# Substitutions in a minibinder against a DUF6881 protein

A tryptophan on a β-strand marks this site on the target, a DUF6881 domain-containing protein from Actinomycetes. The site also takes in a hydrophobic patch, an aspartate-rich loop and a long loop with exposed backbone. The binder has 88 residues. All structures and binding outcomes here are computed, not measured.

Target sequence: MTTRYYQRVRWLHDDPDDPVLLWAEVVDGWEVRKVDEFVDGHLVWADGEKESESTVLGTAPVPAPEEIAQKPQFLIKLVDRETFERVWQRALASGK

Starting binder: MSLSVSSRKGRRVYRFRFRQRKGGRRSALLIIVRVDKKTGKITVNINNYPYFEIRDEDDVELVKEYIEKYQPDLAEEVVEELRKRISQ

The two are predicted to dock like this:
Amino acid sequence: MTTRYYQRVRWLHDDPDDPVLLWAEVVDGWEVRKVDEFVDGHLVWADGEKESESTVLGTAPVPAPEEIAQKPQFLIKLVDRETFERVWQRALASGK
Amino acid sequence: MSLSVSSRKGRRVYRFRFRQRKGGRRSALLIIVRVDKKTGKITVNINNYPYFEIRDEDDVELVKEYIEKYQPDLAEEVVEELRKRISQ
């Protein structure tokens, strides 16, 4: 059975060089598309074939949502496909 | 491996990126080591999500075990880089 879900993780930190929102399409535990959103609104994206800037997909399965939720620095929300697609298209349109 | 270093608000941040291509999929292992000079706290993020506080060698070993599970070829190199920054 294939599982697919979409998530938005708010990463609580004060470093502008790290993303504040981590968007991911997760299939069988692996990122297949991601968008990182920074405090200044900058978006970078990756899909394993192409990417903006130096962003690429991670080398290990994404932790389960309940594992992420246990960490105080992360606030996770599962989102629907439509929500993820809007963010994805916004990232692509950012010219990168 | 690439490395970027930054400092702000009494923290030193090391970002290590180990790129790879596996079966046509472009990916990287991202290791972020944060050293807080005020508190002495050292933390490690791996691919943004896994989070470790490093207080002693047992914690370094936990990071090693995590890396070995998915990128065994990189584990010794990552631990070596981590130890260098902890000892500074």

Each round alters the parent sequence, meaning the best design so far. Residues belong to the binder unless labelled as the target's.

## Round 1: tyrosine in place of Asn47, glycine of Asn48, alanine of Pro50, aspartate of Gln71

Asn47 grazes target Gly58 to Ala60, Asn48 rests against target Trp11 and Leu22, and Gln71 hydrogen-bonds to target Thr59. Pro50 has no lasting contact. The variant is predicted to bind far more weakly. It cannot be placed reliably on the target; losing the Asn48 side chain is one of several possible causes.

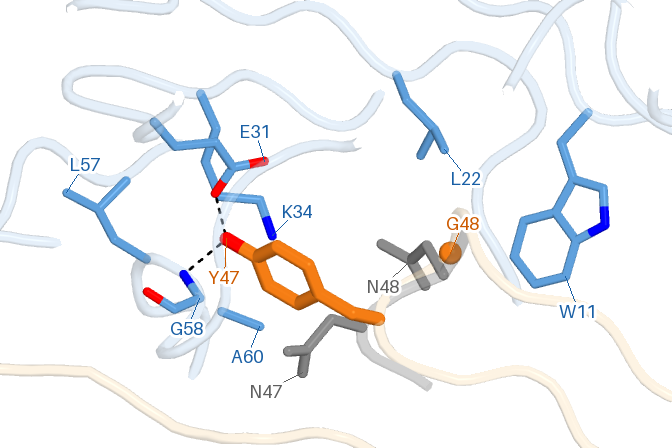
Tyrosine and glycine in place of Asn47 and Asn48 near target Trp11, Leu22 and Gly58, with old side chains gray, new ones orange and target residues blue. Each close-up shows one of several predicted models, with close polar atoms joined by dashes; the description keeps to bonds found in a majority of the models.

## Round 2: lysine in place of Tyr49

Tyr49 reaches from a loop into the target's hydrophobic patch of Val9, Leu22, Pro63, Ile68 and Phe74. The modelled interface deteriorates sharply, leaving no dependable binding geometry. Lysine probably cannot match the ring's broad surface, and burying its charge would be costly.

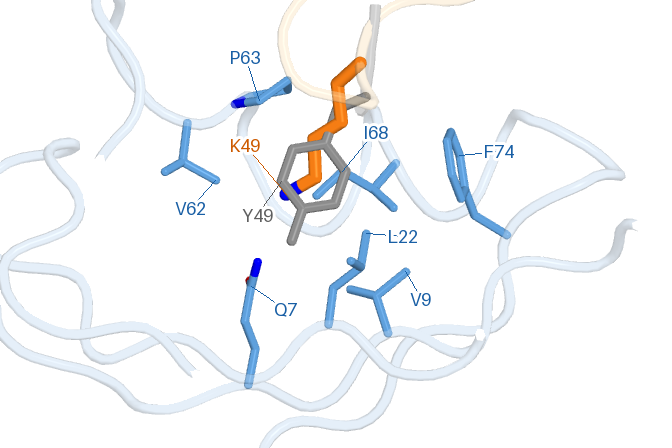
Lysine in place of Tyr49, overlaid on the parent complex, with target Val9, Leu22, Ile68 and Phe74.

## Round 3: tryptophan in place of Arg26, asparagine of Tyr70

Arg26, on strand 3, forms a backbone hydrogen bond with target Gly48 and a salt bridge with target Glu51. Tyr70, on helix 1, covers target Ala60 and Pro61. This is a much poorer predicted binder, with no settled position. The lost charge pair, the lost ring or both may be responsible.

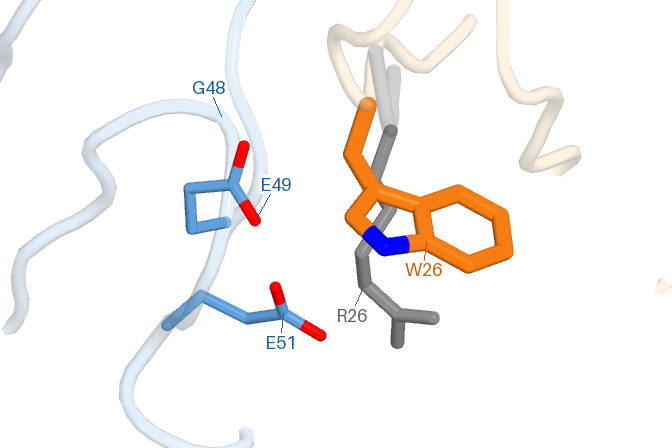
Tryptophan in place of Arg26 beside target Gly48, Glu49 and Glu51.

## Round 4: proline in place of Asn47

Loop residue Asn47 only brushes target Gly58, Thr59 and Ala60. The proline variant is predicted to bind much more weakly. Pro47 makes no persistent contact, and Asn48 leaves target Trp11. Arg15 and Arg19 lose their bonds to target Asp15 and Ser54, although Arg8 gains a salt bridge to target Asp17. Proline's constrained backbone may reshape the loop and shift the binder.

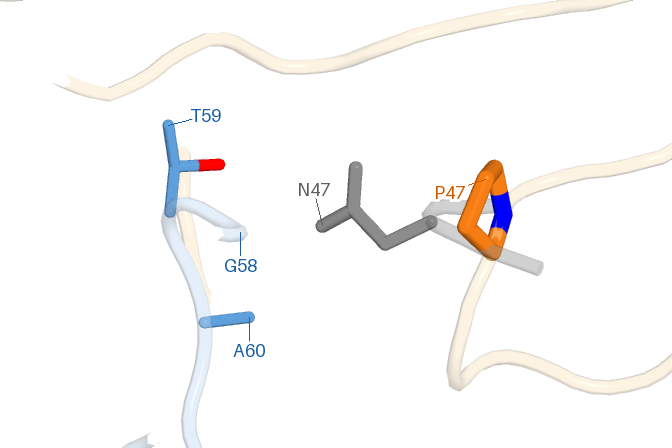
Proline in place of Asn47 near target Gly58, Thr59 and Ala60.

## Round 5: tyrosine in place of Leu30

Leu30, on strand 3, has no regular contact with the target. The modelled interface improves, and Tyr30 enters the parent sequence. It lightly touches target Asp18. A polar-tipped ring may suit this acidic edge better than leucine, though so faint a contact explains little.

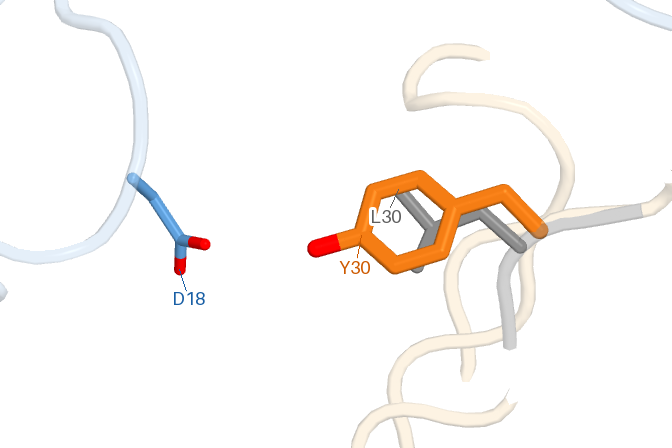
Tyrosine in place of Leu30 with target Asp18.

## Round 6: proline in place of Asn47, alongside Tyr30

In the new parent sequence, Asn47 lies against target Gly58. Proline again gives a far poorer predicted binder, this time without a credible placement. The repeat suggests that the loop needs a conformation or backbone NH that proline cannot supply.

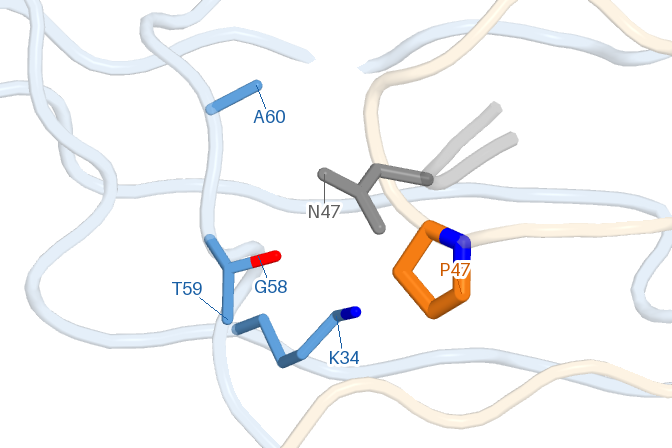
Proline in place of Asn47 near target Lys34, Gly58 and Thr59.

## Round 7: serine in place of Arg8, proline of Ser27, aspartate of Asn47, lysine of Arg55

Arg8 meets target Pro16, Ser27 skims target Val56 to Thr59, and Asn47 meets target Gly58. Arg55 has no consistent target partner. The modelled interface deteriorates greatly. Asp47 gains hydrogen bonds to target Thr59, but Arg26 and Ala28 lose their backbone bonds to target Gly48 and Leu57. Proline, a poor strand former, sits between those two binder residues and is the likeliest cause.

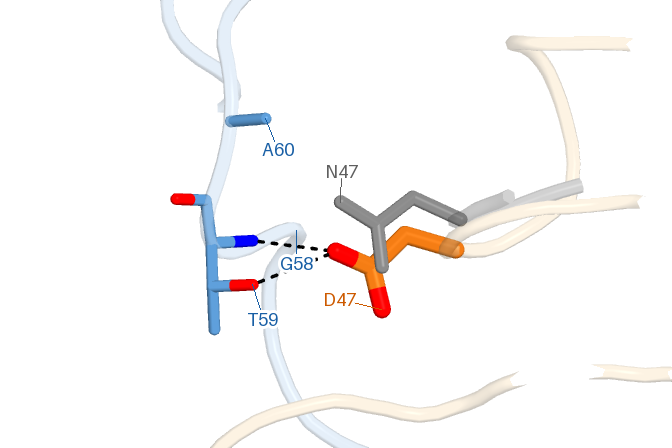
Aspartate in place of Asn47 beside target Gly58, Thr59 and Ala60.

## Round 8: methionine in place of Ser27, glutamate of Lys41, leucine of Asn48, isoleucine of Leu82

Ser27 skims the target's long loop and Asn48 contacts target Trp11 and Leu22, while Lys41 and Leu82 lie outside the interface. The variant is predicted to bind more tightly, and all four substitutions carry forward.

Met27 settles against target Trp30, Leu57 and Thr59, and Leu48 offers a nonpolar surface to target Trp11 and Leu22. Arg17 gains a hydrogen bond to target Ser54, while Tyr51 leaves target Gln73. Better hydrophobic matching at 27 and 48 is a plausible reason, but neither substitution is tested alone.

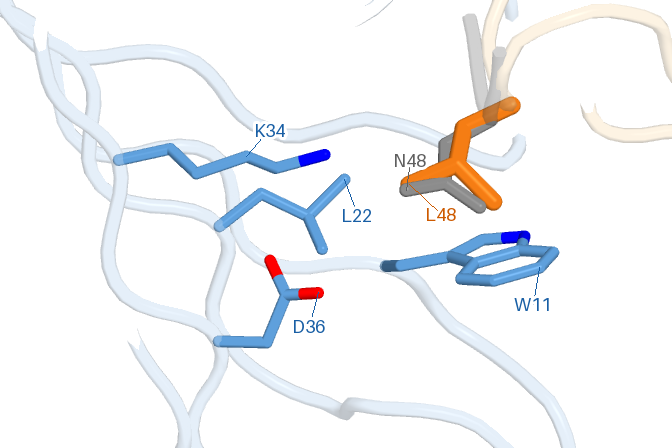
Leucine in place of Asn48 with target Trp11 and Leu22.

## Round 9: asparagine in place of Arg26, aspartate of Asn45

Arg26 lies along target Gly48 and Glu49 and pairs with target Glu51; Asn45, on strand 4, grazes target Trp11. The result is a poorer predicted binder. Asn26 keeps the backbone bond but trades the salt bridge for a hydrogen bond, Asp45 remains peripheral, and Arg17 loses a hydrogen bond to target Ser54. A less positive binder probably suits this acidic site less well.

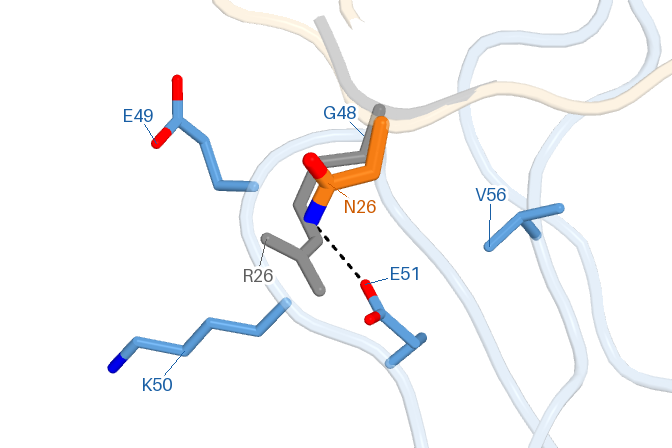
Asparagine in place of Arg26 near target Gly48, Glu49 and Glu51.

## Round 10: glutamate in place of Arg11, phenylalanine of Arg15, lysine of Arg25, valine of Leu29

On strand 2, Arg11 forms a salt bridge with target Asp14, as Arg15 does with target Asp15 and Asp18. Arg25 meets target Gly48, and Leu29 brushes target Thr59. This design is predicted to bind far more weakly, and no trustworthy complex emerges. Removing positive charges and adding a negative one opposite the aspartates is the probable cause.

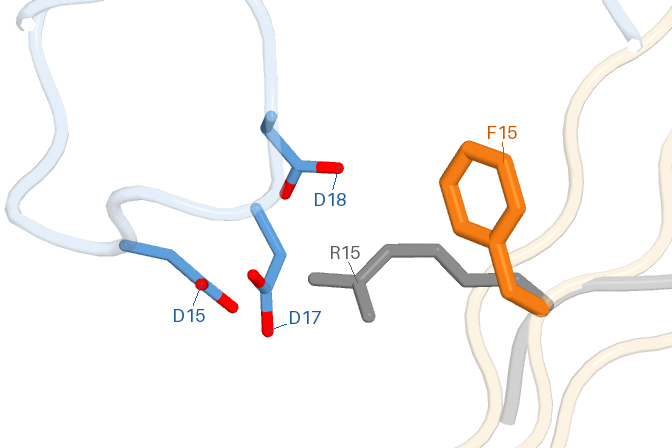
Phenylalanine in place of Arg15, overlaid on the parent complex, with target Asp15, Asp17 and Asp18.

## Round 11: proline in place of Arg8, leucine of Ala28, serine of Arg34, methionine of Tyr49

Arg8 touches target Pro16, Arg34 pairs with target Asp18, and Tyr49 occupies the hydrophobic patch. Ala28 sits against target Val56, bonding backbone to backbone with target Leu57 and Thr59. The modelled interface deteriorates severely, and the binder's position becomes uncertain. Every substitution alters a contact, so none can be singled out.

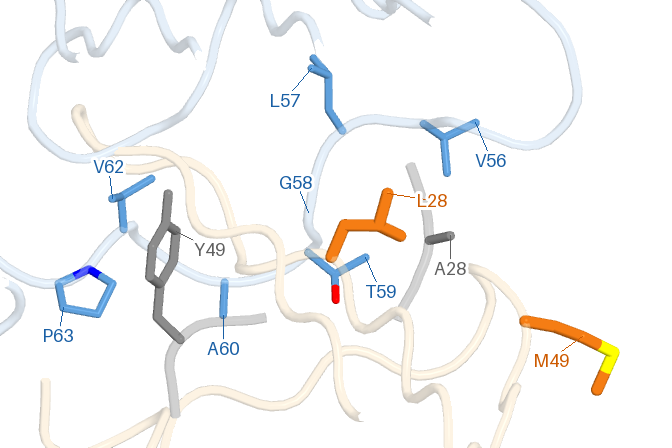
Methionine and leucine in place of Tyr49 and Ala28, overlaid on the parent complex, with target Val56, Val62 and Pro63.

## Round 12: glycine in place of Pro50, alanine of Val78

Neither Pro50, on strand 5, nor Val78, on helix 2, keeps contact with the target. The pair yields a better predicted binder and joins the parent sequence. The new residues make no lasting contacts either, so contacts do not explain the gain. Removing proline may let neighbouring Tyr49 settle more easily.

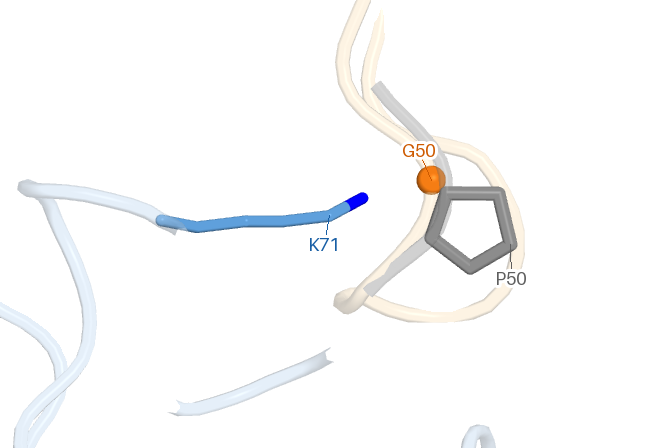
Glycine in place of Pro50 with target Lys71.

## Round 13: aspartate in place of Gly50

Gly50 has no regular partner on the target. Predicted binding is essentially unchanged, and the parent sequence keeps glycine. Asp50 just reaches target Pro63, and the Ala28 backbone adds a hydrogen bond to target Thr59. Glycine's particular flexibility therefore seems unnecessary here.

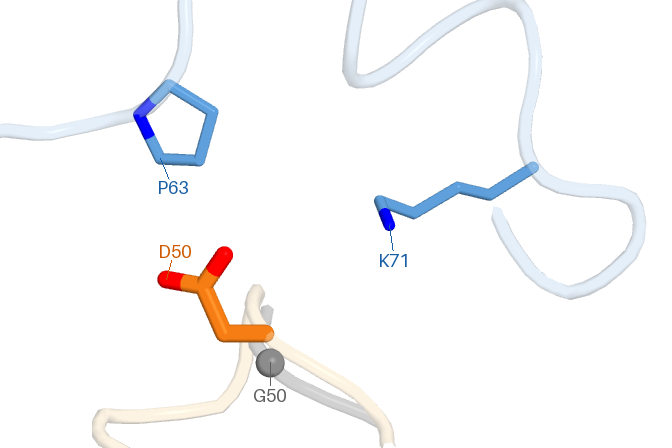
Aspartate in place of Gly50 with target Pro63 and Lys71.

## Round 14: tryptophan in place of Ala28, glutamate of Gln71

Ala28 pairs with the target's long loop beside target Val56, and Gln71 hydrogen-bonds to the backbone of target Thr59. The variant is a much poorer predicted binder and has no well-defined docking. Tryptophan may force the paired backbones apart, while glutamate lacks glutamine's side-chain hydrogen-bond donor.

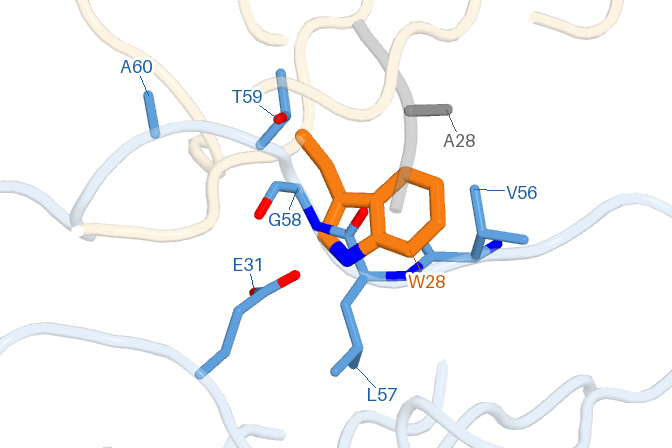
Tryptophan in place of Ala28, overlaid on the parent complex, with target Val56, Leu57 and Thr59.

## Round 15: glutamine in place of Arg17, tyrosine of Met27, glutamine of Ala28, tryptophan of Gln71

Arg17 bonds to target Ser54, Met27 covers target Trp30 and Leu57 to Thr59, and both Ala28 and Gln71 bond to target Thr59. The design is predicted to bind much more weakly, with contacts too uncertain to read. Three enlarged side chains could crowd the same stretch of the target.

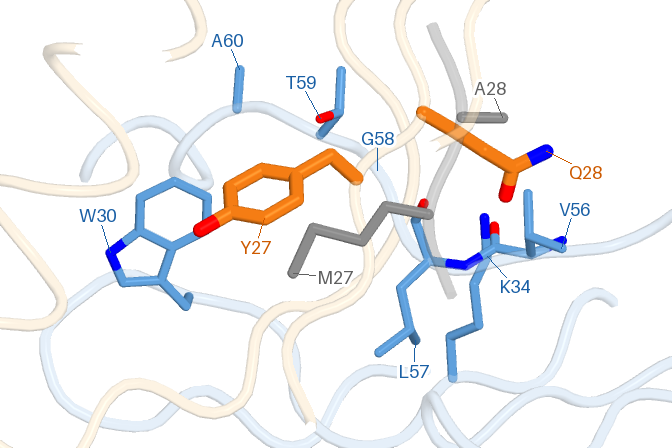
Tyrosine and glutamine in place of Met27 and Ala28, overlaid on the parent complex, with target Trp30, Val56 and Leu57.

## Round 16: methionine in place of Ala28

Ala28 touches target Val56 and bonds to the backbone of target Leu57 and Thr59. With methionine, the modelled interface deteriorates. Met28 keeps those contacts, but Arg17 loses a hydrogen bond to target Ser54, Arg26 leaves target Glu49, and Met27 leaves target Leu57. The added bulk seems to displace its neighbours.

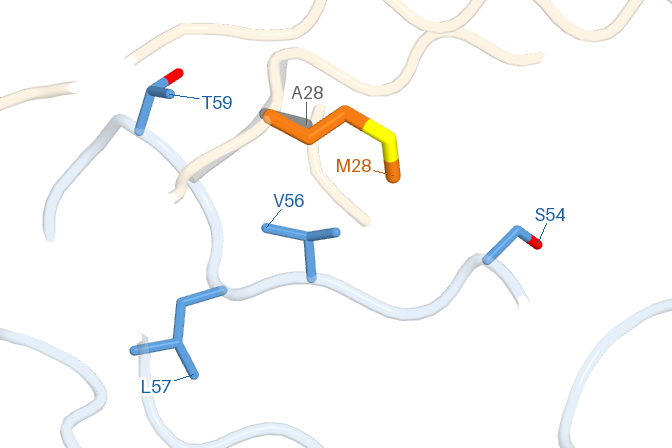
Methionine in place of Ala28 near target Ser54, Val56, Leu57 and Thr59.

## Round 17: asparagine in place of Arg15, phenylalanine of Arg19 and Arg26, leucine of Met27

Arg15 pairs with target Asp15 and Asp18, and Arg26 with target Glu51. Arg19 bonds to the backbone of target Ser54, and Met27 lies over target Trp30 and Leu57. A far poorer predicted binder results, with no reliable orientation. Stripping three arginines from a face that meets an acidic surface is the likely reason.

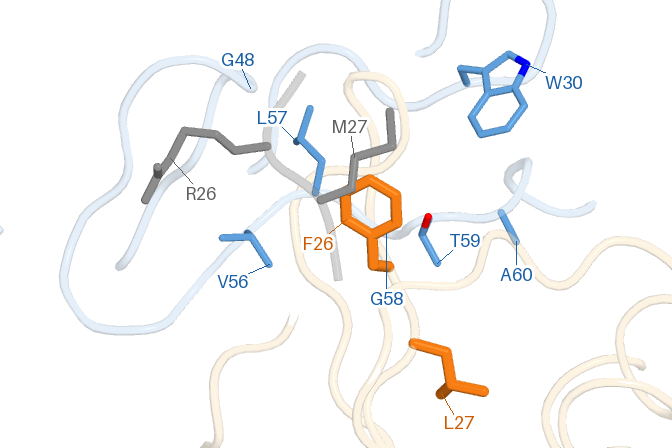
Phenylalanine and leucine in place of Arg26 and Met27, overlaid on the parent complex, with target Trp30, Gly48 and Leu57.

## Round 18: valine in place of Ala28

Ala28 has only a methyl side chain where it meets target Val56. The valine variant is predicted to bind more weakly. Backbone pairing survives and a bond to target Thr59 is added, but Arg17 again loses a hydrogen bond to target Ser54. Even a modestly larger, strand-friendly residue appears to fit less well.

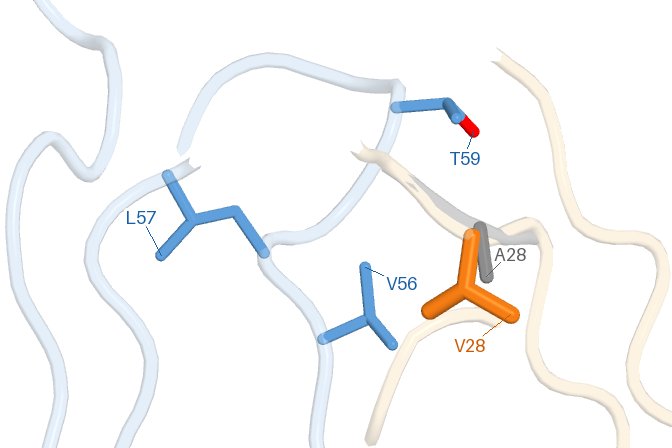
Valine in place of Ala28 beside target Val56, Leu57 and Thr59.

## The resulting design

The best design comes from round 12 and is a far better predicted binder than the start, with a confidently modelled interface. It carries Met27, Tyr30, Glu41, Leu48, Gly50, Ala78 and Ile82.

Final binder: MSLSVSSRKGRRVYRFRFRQRKGGRRMALYIIVRVDKKTGEITVNINLYGYFEIRDEDDVELVKEYIEKYQPDLAEEAVEEIRKRISQ

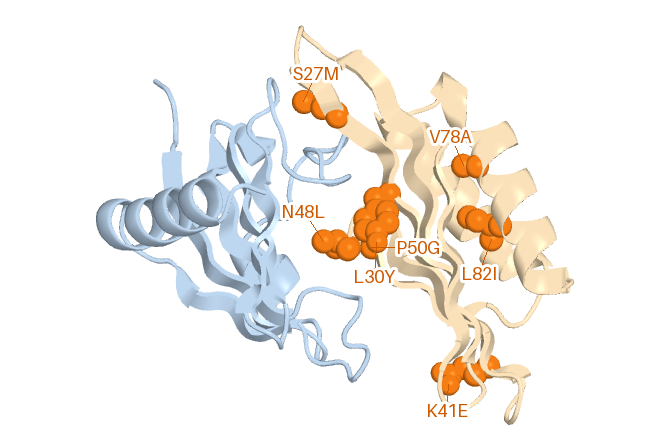
The final complex, with the target pale blue, the binder pale orange and side chains that differ from the start as orange spheres.

## What this target wants from a binder

The predictions favor a strand that bonds backbone to backbone with target Gly48, Leu57 and Thr59 through binder positions 26 and 28. Alanine is preferred at 28, where both valine and methionine fare worse. Further along, Gln71 bonds to target Thr59 and Tyr70 covers target Ala60 and Pro61.

They also favor hydrophobic cover: aromatic Tyr49 in the patch around target Phe74, Leu48 against target Trp11 and Leu22, and Met27 against target Trp30 and Leu57. Around these, arginines at 11, 15, 26 and 34 meet target carboxylates, and those at 17 and 19 bond to target Ser54. Among these hydrophobic and charged positions, only 49 is tested alone. Tyrosine is favored over leucine at 30, and position 50 accepts glycine or aspartate.

The predictions argue against lysine at 49, proline at 47 and extra bulk at 28. Less directly, they also disfavor proline within the pairing strand and the loss of positive charge opposite the target's acidic loops.